The target was an acyl-ACP thioesterase domain-containing protein from Limosilactobacillus, possibly a single domain of it. Its binding site combined an exposed strand edge, a partly hydrophobic helical surface and an arginine-rich loop.

Target sequence: MKFREKIITAYQAPKVKRVPRGRRPKPIAADVLLTEKRYHVRYFDLDANRHVNNARYFDWLLDPLGEQFLTTHQLKSFSIQYHQEVRADHDITSEFTMADPHTSLHQIKSNGKLCTKAKFSWLG

Starting minibinder, 63 residues: MILDFKVPFNNKPRRIEVYSDDDELLVVDVVSSEADRDKDRYDWYTIRFWSWDPDIDVHVEFV

Folding the sequences together gives this model.
């Protein structure tokens, strides 16, 4: 039985809404020590238009946290800012820091250019 | 525009919001795939929305 049992209804938005400042990923200060992991864009990462599937970005964002972290924490929320004009290509650098024990701040760079910023809030 | 997100297994979204660079909420159609996720490792979700803005903010809250 194949059904859309995890259908997520889009939130009914107000006529005008602003994204709260605390929700958006903040820039990581230049003097913060970052954990870094490098990846490469592979043939299988691309769609027919030669764009990286956005789900692959999550592989890059989350993998550096490690299996112990990922299997012992539950997600509360995430916020991601995509720069659609900065295309992920060839060399990917994923960097993160823990702003506190329950909050990770992330950035993805491709060839030195910022592609994506993310904030993940965790339970556990 | 179609975006996917992938999270560790057993994290169920309850709210998905997409915003343009000007902080306007975009209309989001959720297109869920039931079949192709790895139940031991991750859950995969697809959302669809209209935007001419290259900079998109996505916020997801979980149960």
């Amino acid at each position: 039985m194949k059904f859309r049992e995890k259908i997520i209804t889009a939130y009914q938005a107000p006529k005008v809404k602003r994204v709260p400042r605390g929700r958006r990923p903040k820039p990581i200060a230049a003097d913060v020590l970052l954990t870094e992991k490098r990846y490469h864009v592979r043939y299988f990462d691309l769609d027919a238009n030669r764009h990286v599937n956005n789900a692959r970005y999550f592989d890059w964002l989350l993998d550096p946290l490690g299996e112990q972290f990922l299997t012992t924490h539950q997600l509360k929320s995430f916020s991601i800012q995509y720069h659609q004009e900065v295309r992920a290509d060839h060399d990917i650098t994923s960097e993160f820091t823990m702003a506190d024990p329950h909050t990770s701040l992330h950035q993805i760079k491709s060839n030195g250019k910022l592609c994506t910023k993310a904030k993940f809030s965790w339970l556990g | 525009m179609i975006l996917d997100f992938k999270v560790p297994f057993n994290n169920k979204p309850r709210r998905i919001e997409v915003y343009s660079d000007d902080d306007e909420l975009l209309v989001v159609d959720v297109v869920s795939s039931e079949a192709d996720r790895d139940k031991d490792r991750y859950d995969w979700y697809t959302i669809r929305f209209w935007s001419w803005d290259p900079d998109i903010d996505v916020h997801v809250e979980f149960v």

All structures and binding effects described here were computed and would need testing by experiment. Each round mutated the parent, meaning the best binder so far.

## Round 1

Ile2 to Val, Asn11 to Asp and Phe62 to Leu reduced predicted binding. Asp11 lacked the parent's hydrogen bond to the backbone of target Leu75. At the end of the binder's edge strand, Leu62 kept backbone pairing with target Lys76 but no longer reached Ser77 or Phe78, suggesting that the larger ring covered this surface better.

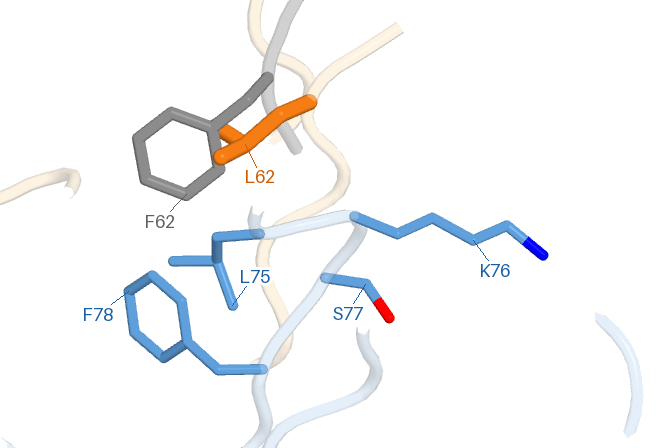
Phe62 to Leu beside target Leu75, Lys76, Ser77 and Phe78, with the old side chain gray, the new one orange and target residues blue. Only one of the repeated predictions is pictured each time, with dashes for its possible hydrogen bonds; the text counts only contacts that most of the models share.

## Round 2

Pro13 to Val, Val30 to Leu and Pro54 to Tyr were predicted to be deleterious. The new loop tyrosine hydrogen-bonded to target Tyr57 and lay against Tyr82 through Glu85. However, the binder shifted and both other positions lost target Ile8, possibly outweighing that gain.

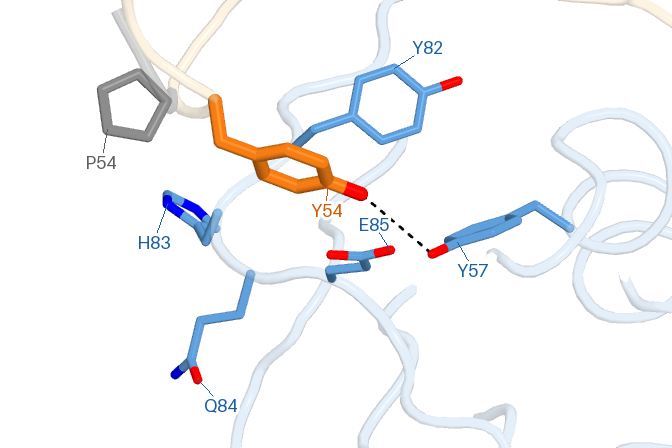
Pro54 to Tyr with target Tyr57, Tyr82, His83 and Gln84.

## Round 3

Pro54 to Gln and Asp57 to Thr improved predicted binding, and this design became the parent. Gln54 made little contact, and Thr57 gave up a salt bridge to target Arg24. Their neighbors gained: binder Asp55 hydrogen-bonded to the backbone of target Gln84, and binder Ile56 packed against target Tyr82. Threonine favors strands and removing proline frees the backbone, so either may have helped seat this segment.

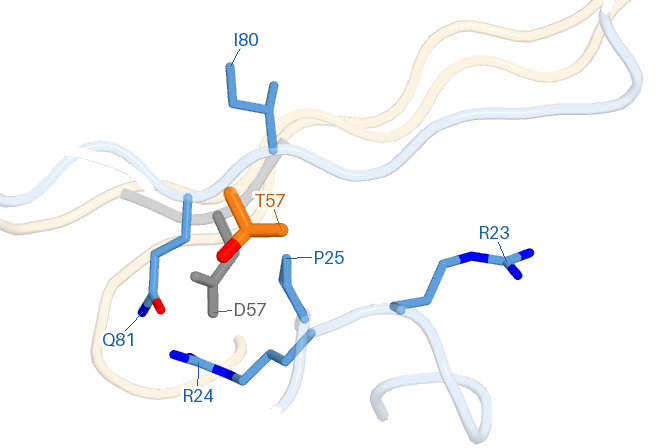
Asp57 to Thr near target Arg23, Arg24 and Gln81.

## Round 4

Val7 to Ala, Tyr19 to His and Asp55 to Asn greatly reduced predicted binding. In the first strand, Ala7 was too short to retain valine's hydrophobic contacts with target Leu75 and Phe78. His19 lost target Val19 and Pro20, while Asn55 kept its bond to target His83 but not Gln84.

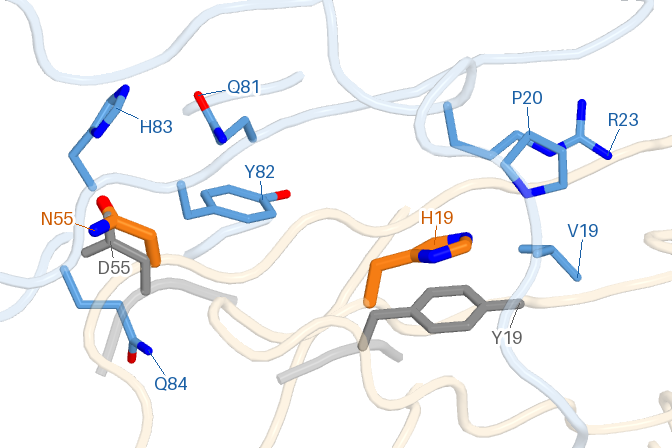
Asp55 to Asn and Tyr19 to His with target Val19, Arg23, His83 and Gln84.

## Round 5

Phe5 to Tyr, Glu17 to Phe and Leu25 to Asn were predicted to be strongly damaging. Tyr5 still met target Phe58 and Phe78, although its hydroxyl may have suited that nonpolar patch poorly. Phe17 replaced a salt bridge to target Arg23 with packing, and Asn25 lost target Tyr11.

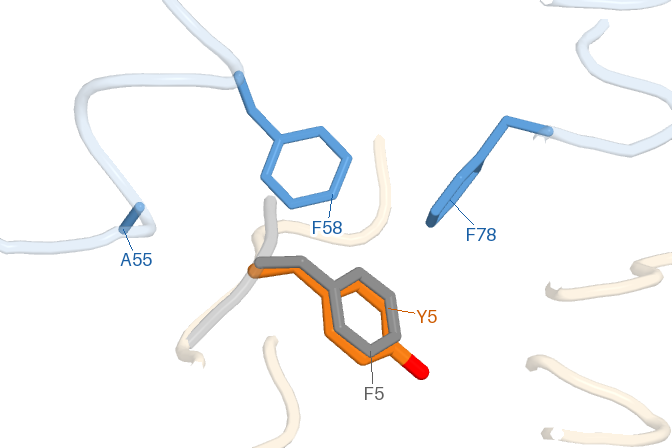
Phe5 to Tyr beside target Phe58 and Phe78.

## Round 6

Tyr19 to Phe, Asp21 to Lys and Val30 to Ile left predicted binding essentially unchanged, and the parent was retained. Phe19 kept target Val19 and Arg23, suggesting that the hydroxyl was dispensable. Position 21 only grazed target Arg24 with either charge, and Ile30 added target Ala10 to its contact with Ile8.

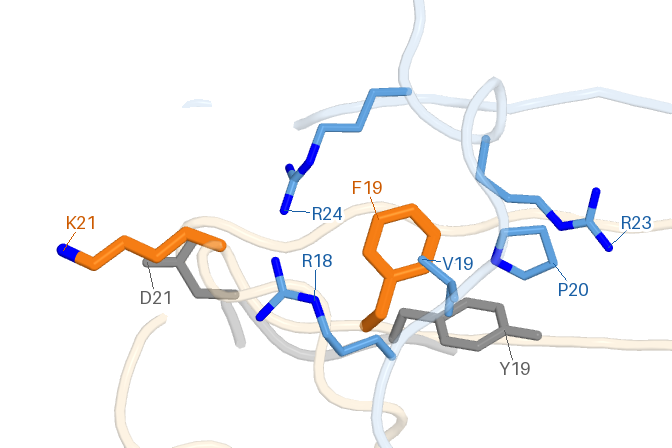
Tyr19 to Phe and Asp21 to Lys near target Val19, Arg23 and Arg24.

## Round 7

Predicted binding was sharply reduced by Arg14 to Met, Glu17 to Ala and Asp21 to Pro. Position 14 remained peripheral and Pro21 gained a backbone bond to target Arg24, but Ala17 could not form the salt bridge to Arg23. The binder also shifted, loosening its first strand from target Asn53, Asn54 and Ala55.

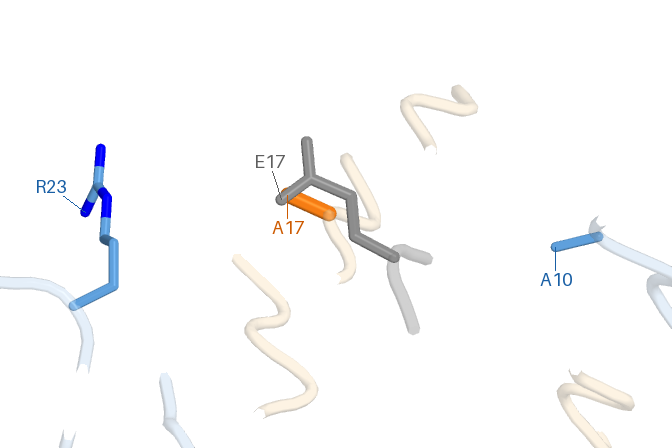
Glu17 to Ala near target Arg23.

## Round 8

Asn11 to Met and Glu24 to Ile, both in loops, were predicted to be deleterious. Ile24 found new packing on target Val16, Lys17 and Arg18. Met11 touched target Gln74 and Leu75 but lost asparagine's hydrogen bond. The added packing may not have compensated for a shift that also separated binder Val7 from target Phe78.

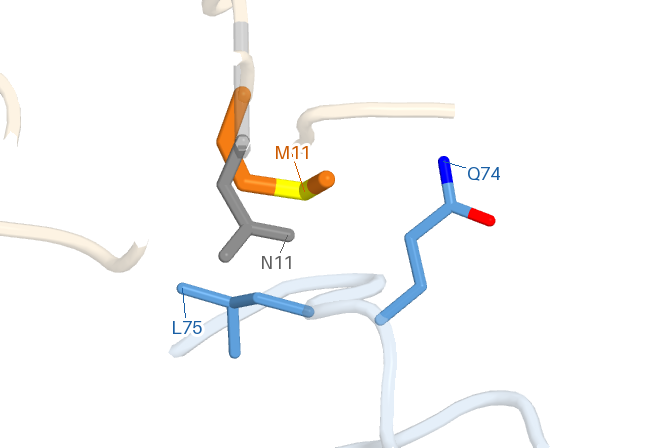
Asn11 to Met beside target Gln74 and Leu75.

## Round 9

Tyr19 to Leu and Val58 to Lys severely reduced predicted binding. The binder could not be placed reliably, so its new contacts were unknown. Tyr19 had covered target Val19, Pro20 and Arg23, and Val58 had paired with the backbone of target Ile80. Losing the ring or putting a charge into that strand could each have contributed.

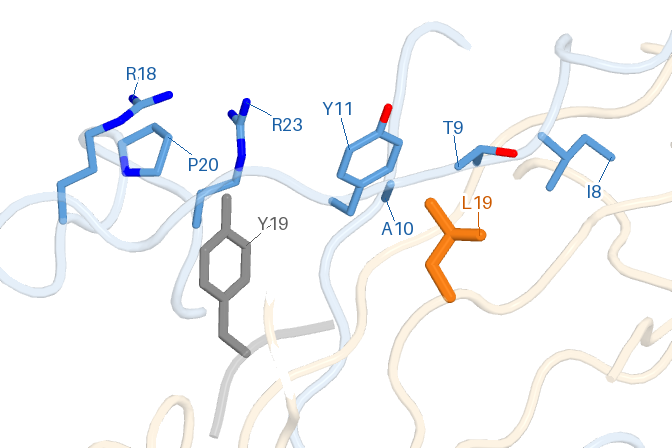
Tyr19 to Leu, overlaid on the parent's pose, near target Arg18, Pro20 and Arg23.

## Round 10

Phe5 to Asp, Ser33 to Glu and Asp55 to Glu were predicted to be highly deleterious. Asp5 lost target Phe58 and Phe78, as expected for a small charged group facing aromatic rings. Position 33 stayed out of contact, and Glu55 held target His83 but not Gln84.

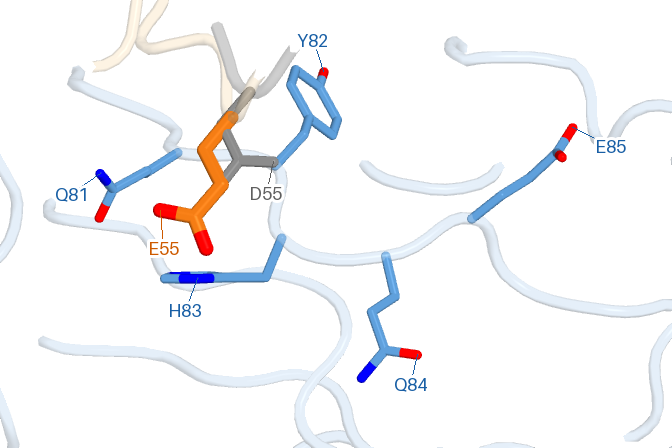
Asp55 to Glu beside target His83 and Gln84.

## Round 11

Ser20 to Asp, Asp55 to Glu and His59 to Lys were predicted to be neutral, so the parent stayed. All three positions lost hydrogen bonds: 20 to target Arg24, 55 to His83 and Gln84, and 59 to Arg23, Phe78 and Ser79. The contacts did not explain this tolerance.

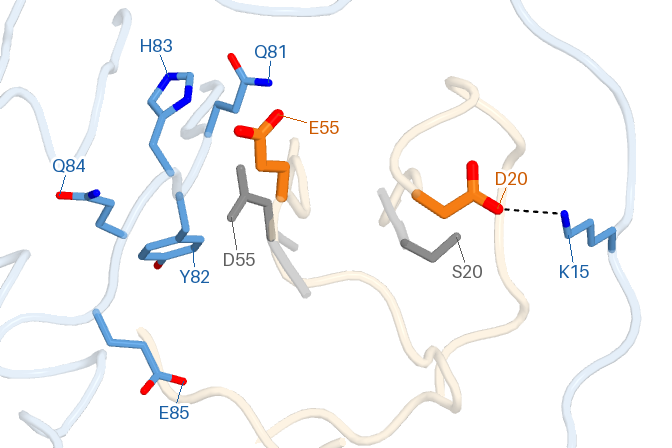
Asp55 to Glu and Ser20 to Asp near target Lys15, Tyr82 and His83.

## Round 12

Tyr19 to His, Asp55 to Glu and Glu61 to Ala markedly reduced predicted binding. His19 retained only target Pro20, and Ala61 lost a salt bridge, so both released target Arg23. Glu55 still bonded to target His83; having been tolerated in round 11, it seemed a less likely cause.

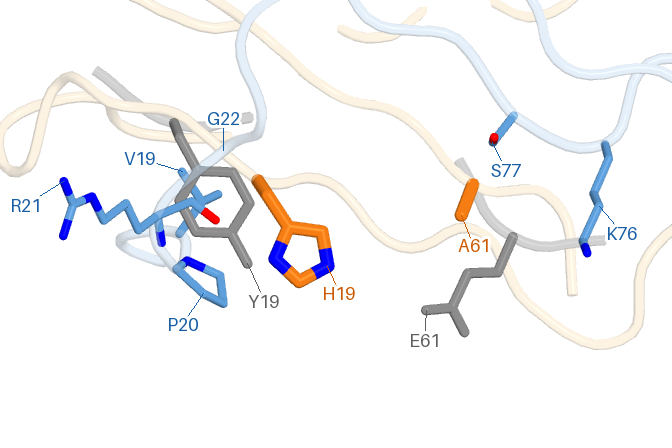
Tyr19 to His and Glu61 to Ala, with the parent overlaid on the new pose, near target Val19, Pro20, Lys76 and Ser77.

## Round 13

Lys6 to Leu and Val30 to Ile were predicted to be very damaging. Leu6 touched target Phe3, abandoning Ala55 and the salt bridge to Asp59, and position 30 lost target Ile8 as the binder moved. Ile30 had been tolerated in round 6, pointing to the missing lysine charge as the likelier cause.

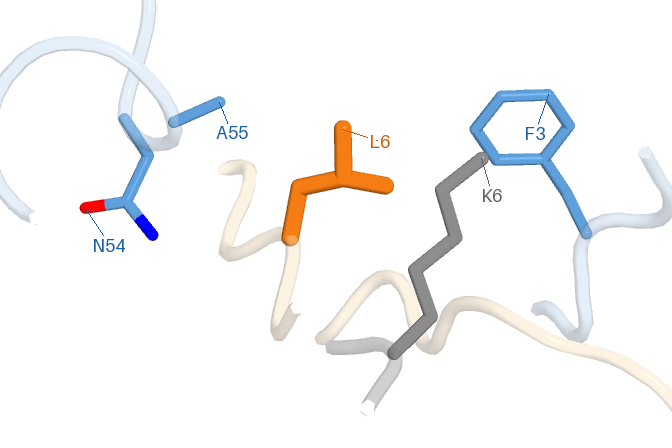
Lys6 to Leu, with the parent overlaid on the new pose, near target Phe3, Asn54 and Ala55.

## Round 14

Tyr19 to Phe, Ser32 to Ala and His59 to Phe were predicted to be beneficial, giving a new parent. On the edge strand, Phe59 exchanged histidine's hydrogen bonds for packing against target Arg23, Ser77 and Ser79; an aromatic face can sit favorably against arginine. Phe19 kept target Val19 and Arg23, while Ala32 made little contact. The binder shifted, and its Asn10 replaced Asn11 in bonding to target Leu75 while also engaging Gln74. No mutation's contribution was isolated.

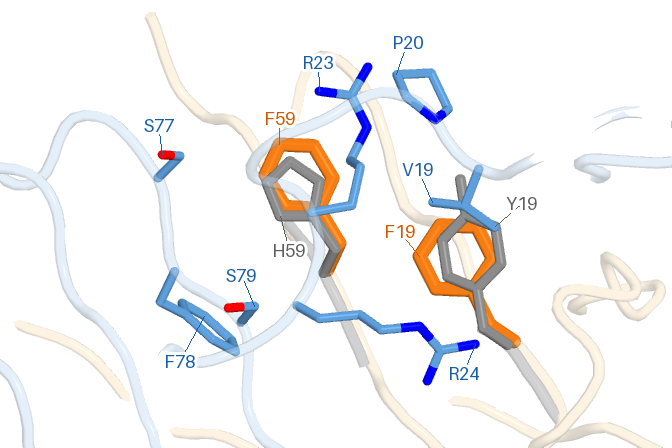
His59 to Phe and Tyr19 to Phe with target Val19, Arg23, Ser77 and Ser79.

## Round 15

Against the new parent, Asp4 to Thr, Asn11 to Arg and Asp55 to Glu greatly reduced predicted binding. Arg11 bonded to the backbone of target Leu75, but Thr4 lost the hydrogen bond to target Asn53, and Glu55 lost Tyr82 and Gln84. Binder Val7 also left its hydrophobic partners.

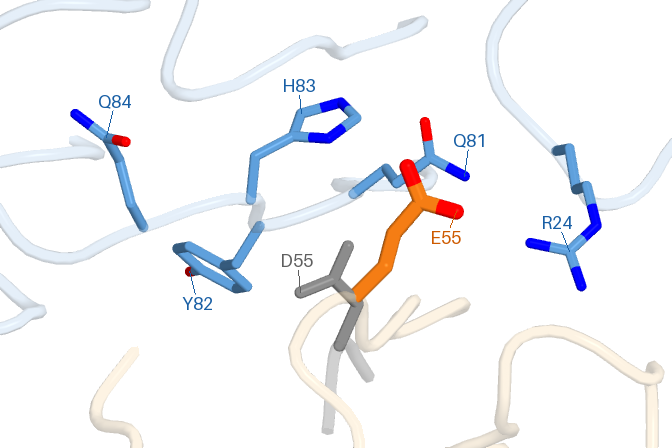
Asp55 to Glu near target Gln81, Tyr82, His83 and Gln84.

## Round 16

Phe5 to Glu and Ser20 to Asp were predicted to be strongly deleterious. Asp20 preserved the backbone bond to target Arg24. Glu5 left target Phe58 and Phe78 for hydrogen bonds with Asn54 and Tyr82, which apparently could not replace aromatic packing.

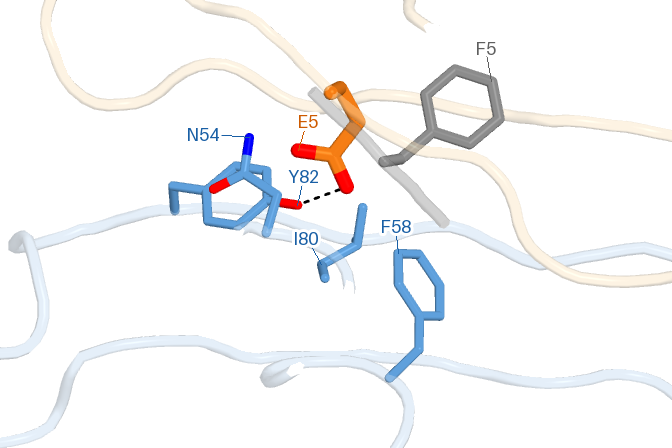
Phe5 to Glu, with the parent overlaid on the new pose, near target Asn54, Phe58 and Tyr82.

## Round 17

Predicted binding was much reduced by Asp4 to Thr, Lys6 to His and Ile16 to Val. Thr4 traded the bond to target Asn53 for a backbone bond with Ala55. His6, usually uncharged, offered target Asp59 a hydrogen bond in place of a salt bridge. Position 16 made no stable contact before or after.

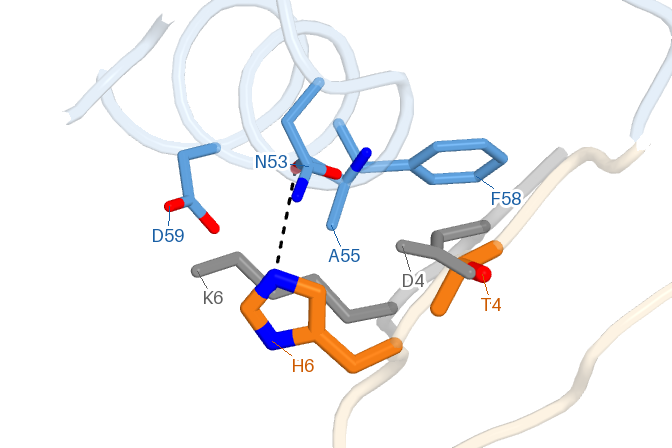
Lys6 to His and Asp4 to Thr beside target Asn53, Ala55 and Asp59.

## Round 18

Asp4 to Thr, Asn11 to Arg and Lys39 to Glu were predicted to be highly damaging. Thr4 again lost target Asn53 while bonding to Ala55. Arg11 reached the backbone of target Leu75, but binder Asn10 lost its bonds there and to Gln74. Position 39 remained outside the interface.

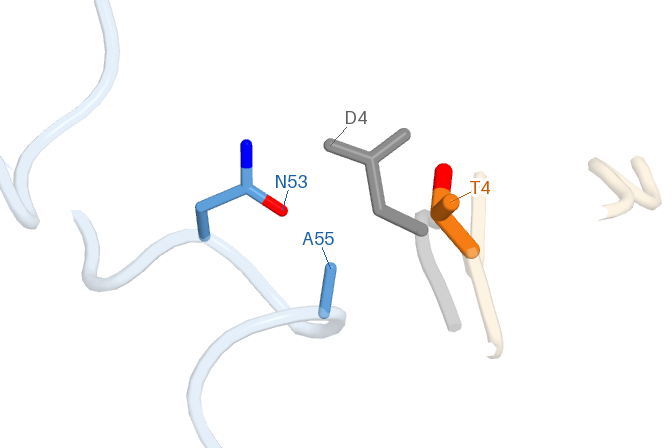
Asp4 to Thr near target Asn53 and Ala55.

## Round 19

Asp4 to Thr and Lys6 to His sharply reduced predicted binding, so the loss in round 17 did not require Val16. Thr4 lacked the bond to target Asn53, His6 only brushed target Asp59, and binder Val7 lost target Leu75 and Phe78. These charged residues may have positioned the strand for hydrophobic packing.

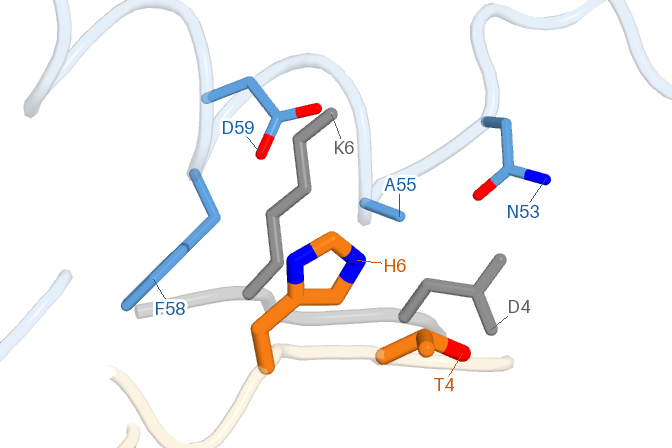
Asp4 to Thr and Lys6 to His near target Asn53, Ala55, Phe58 and Asp59.

## Final design and target preferences

The round 14 design was best overall, with a confidently modelled interface and improved predicted binding over the start. It carried Tyr19 to Phe, Ser32 to Ala, Pro54 to Gln, Asp57 to Thr and His59 to Phe.

Final sequence: MILDFKVPFNNKPRRIEVFSDDDELLVVDVVASEADRDKDRYDWYTIRFWSWDQDITVFVEFV

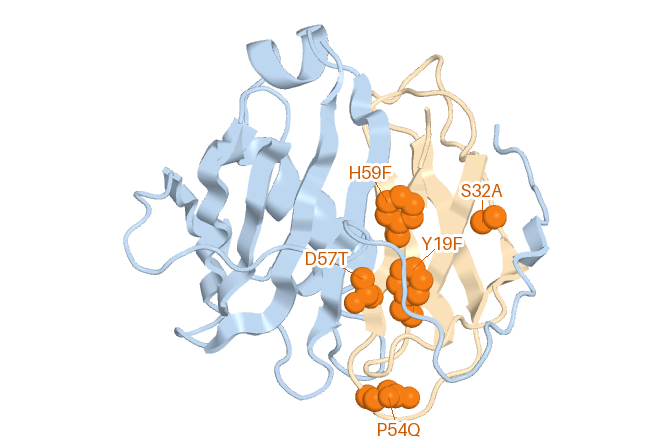
The final complex, with the target pale blue, the binder pale orange and side chains differing from the start as orange spheres.

Because mutations were always combined, individual preferences remained inferences. The predictions favored an edge segment, binder residues 56 to 63, paired with the backbone of target Lys76 through Tyr82, with hydrophobic side chains at 58, 60 and 62. In the first strand, they favored nonpolar Phe5 and Val7 against target Phe58, Leu75 and Phe78, alongside Asp4 for target Asn53 and Lys6 for target Asp59. Around target Arg23, they favored acidic Glu17 and phenyl rings at binder positions 19 and 59.

The predictions disfavored polar groups at binder position 5, shortening Val7, removing the charges at 4, 6 or 17, and placing His or Leu at 19. Extra loop contacts brought no predicted benefit when established packing was lost elsewhere.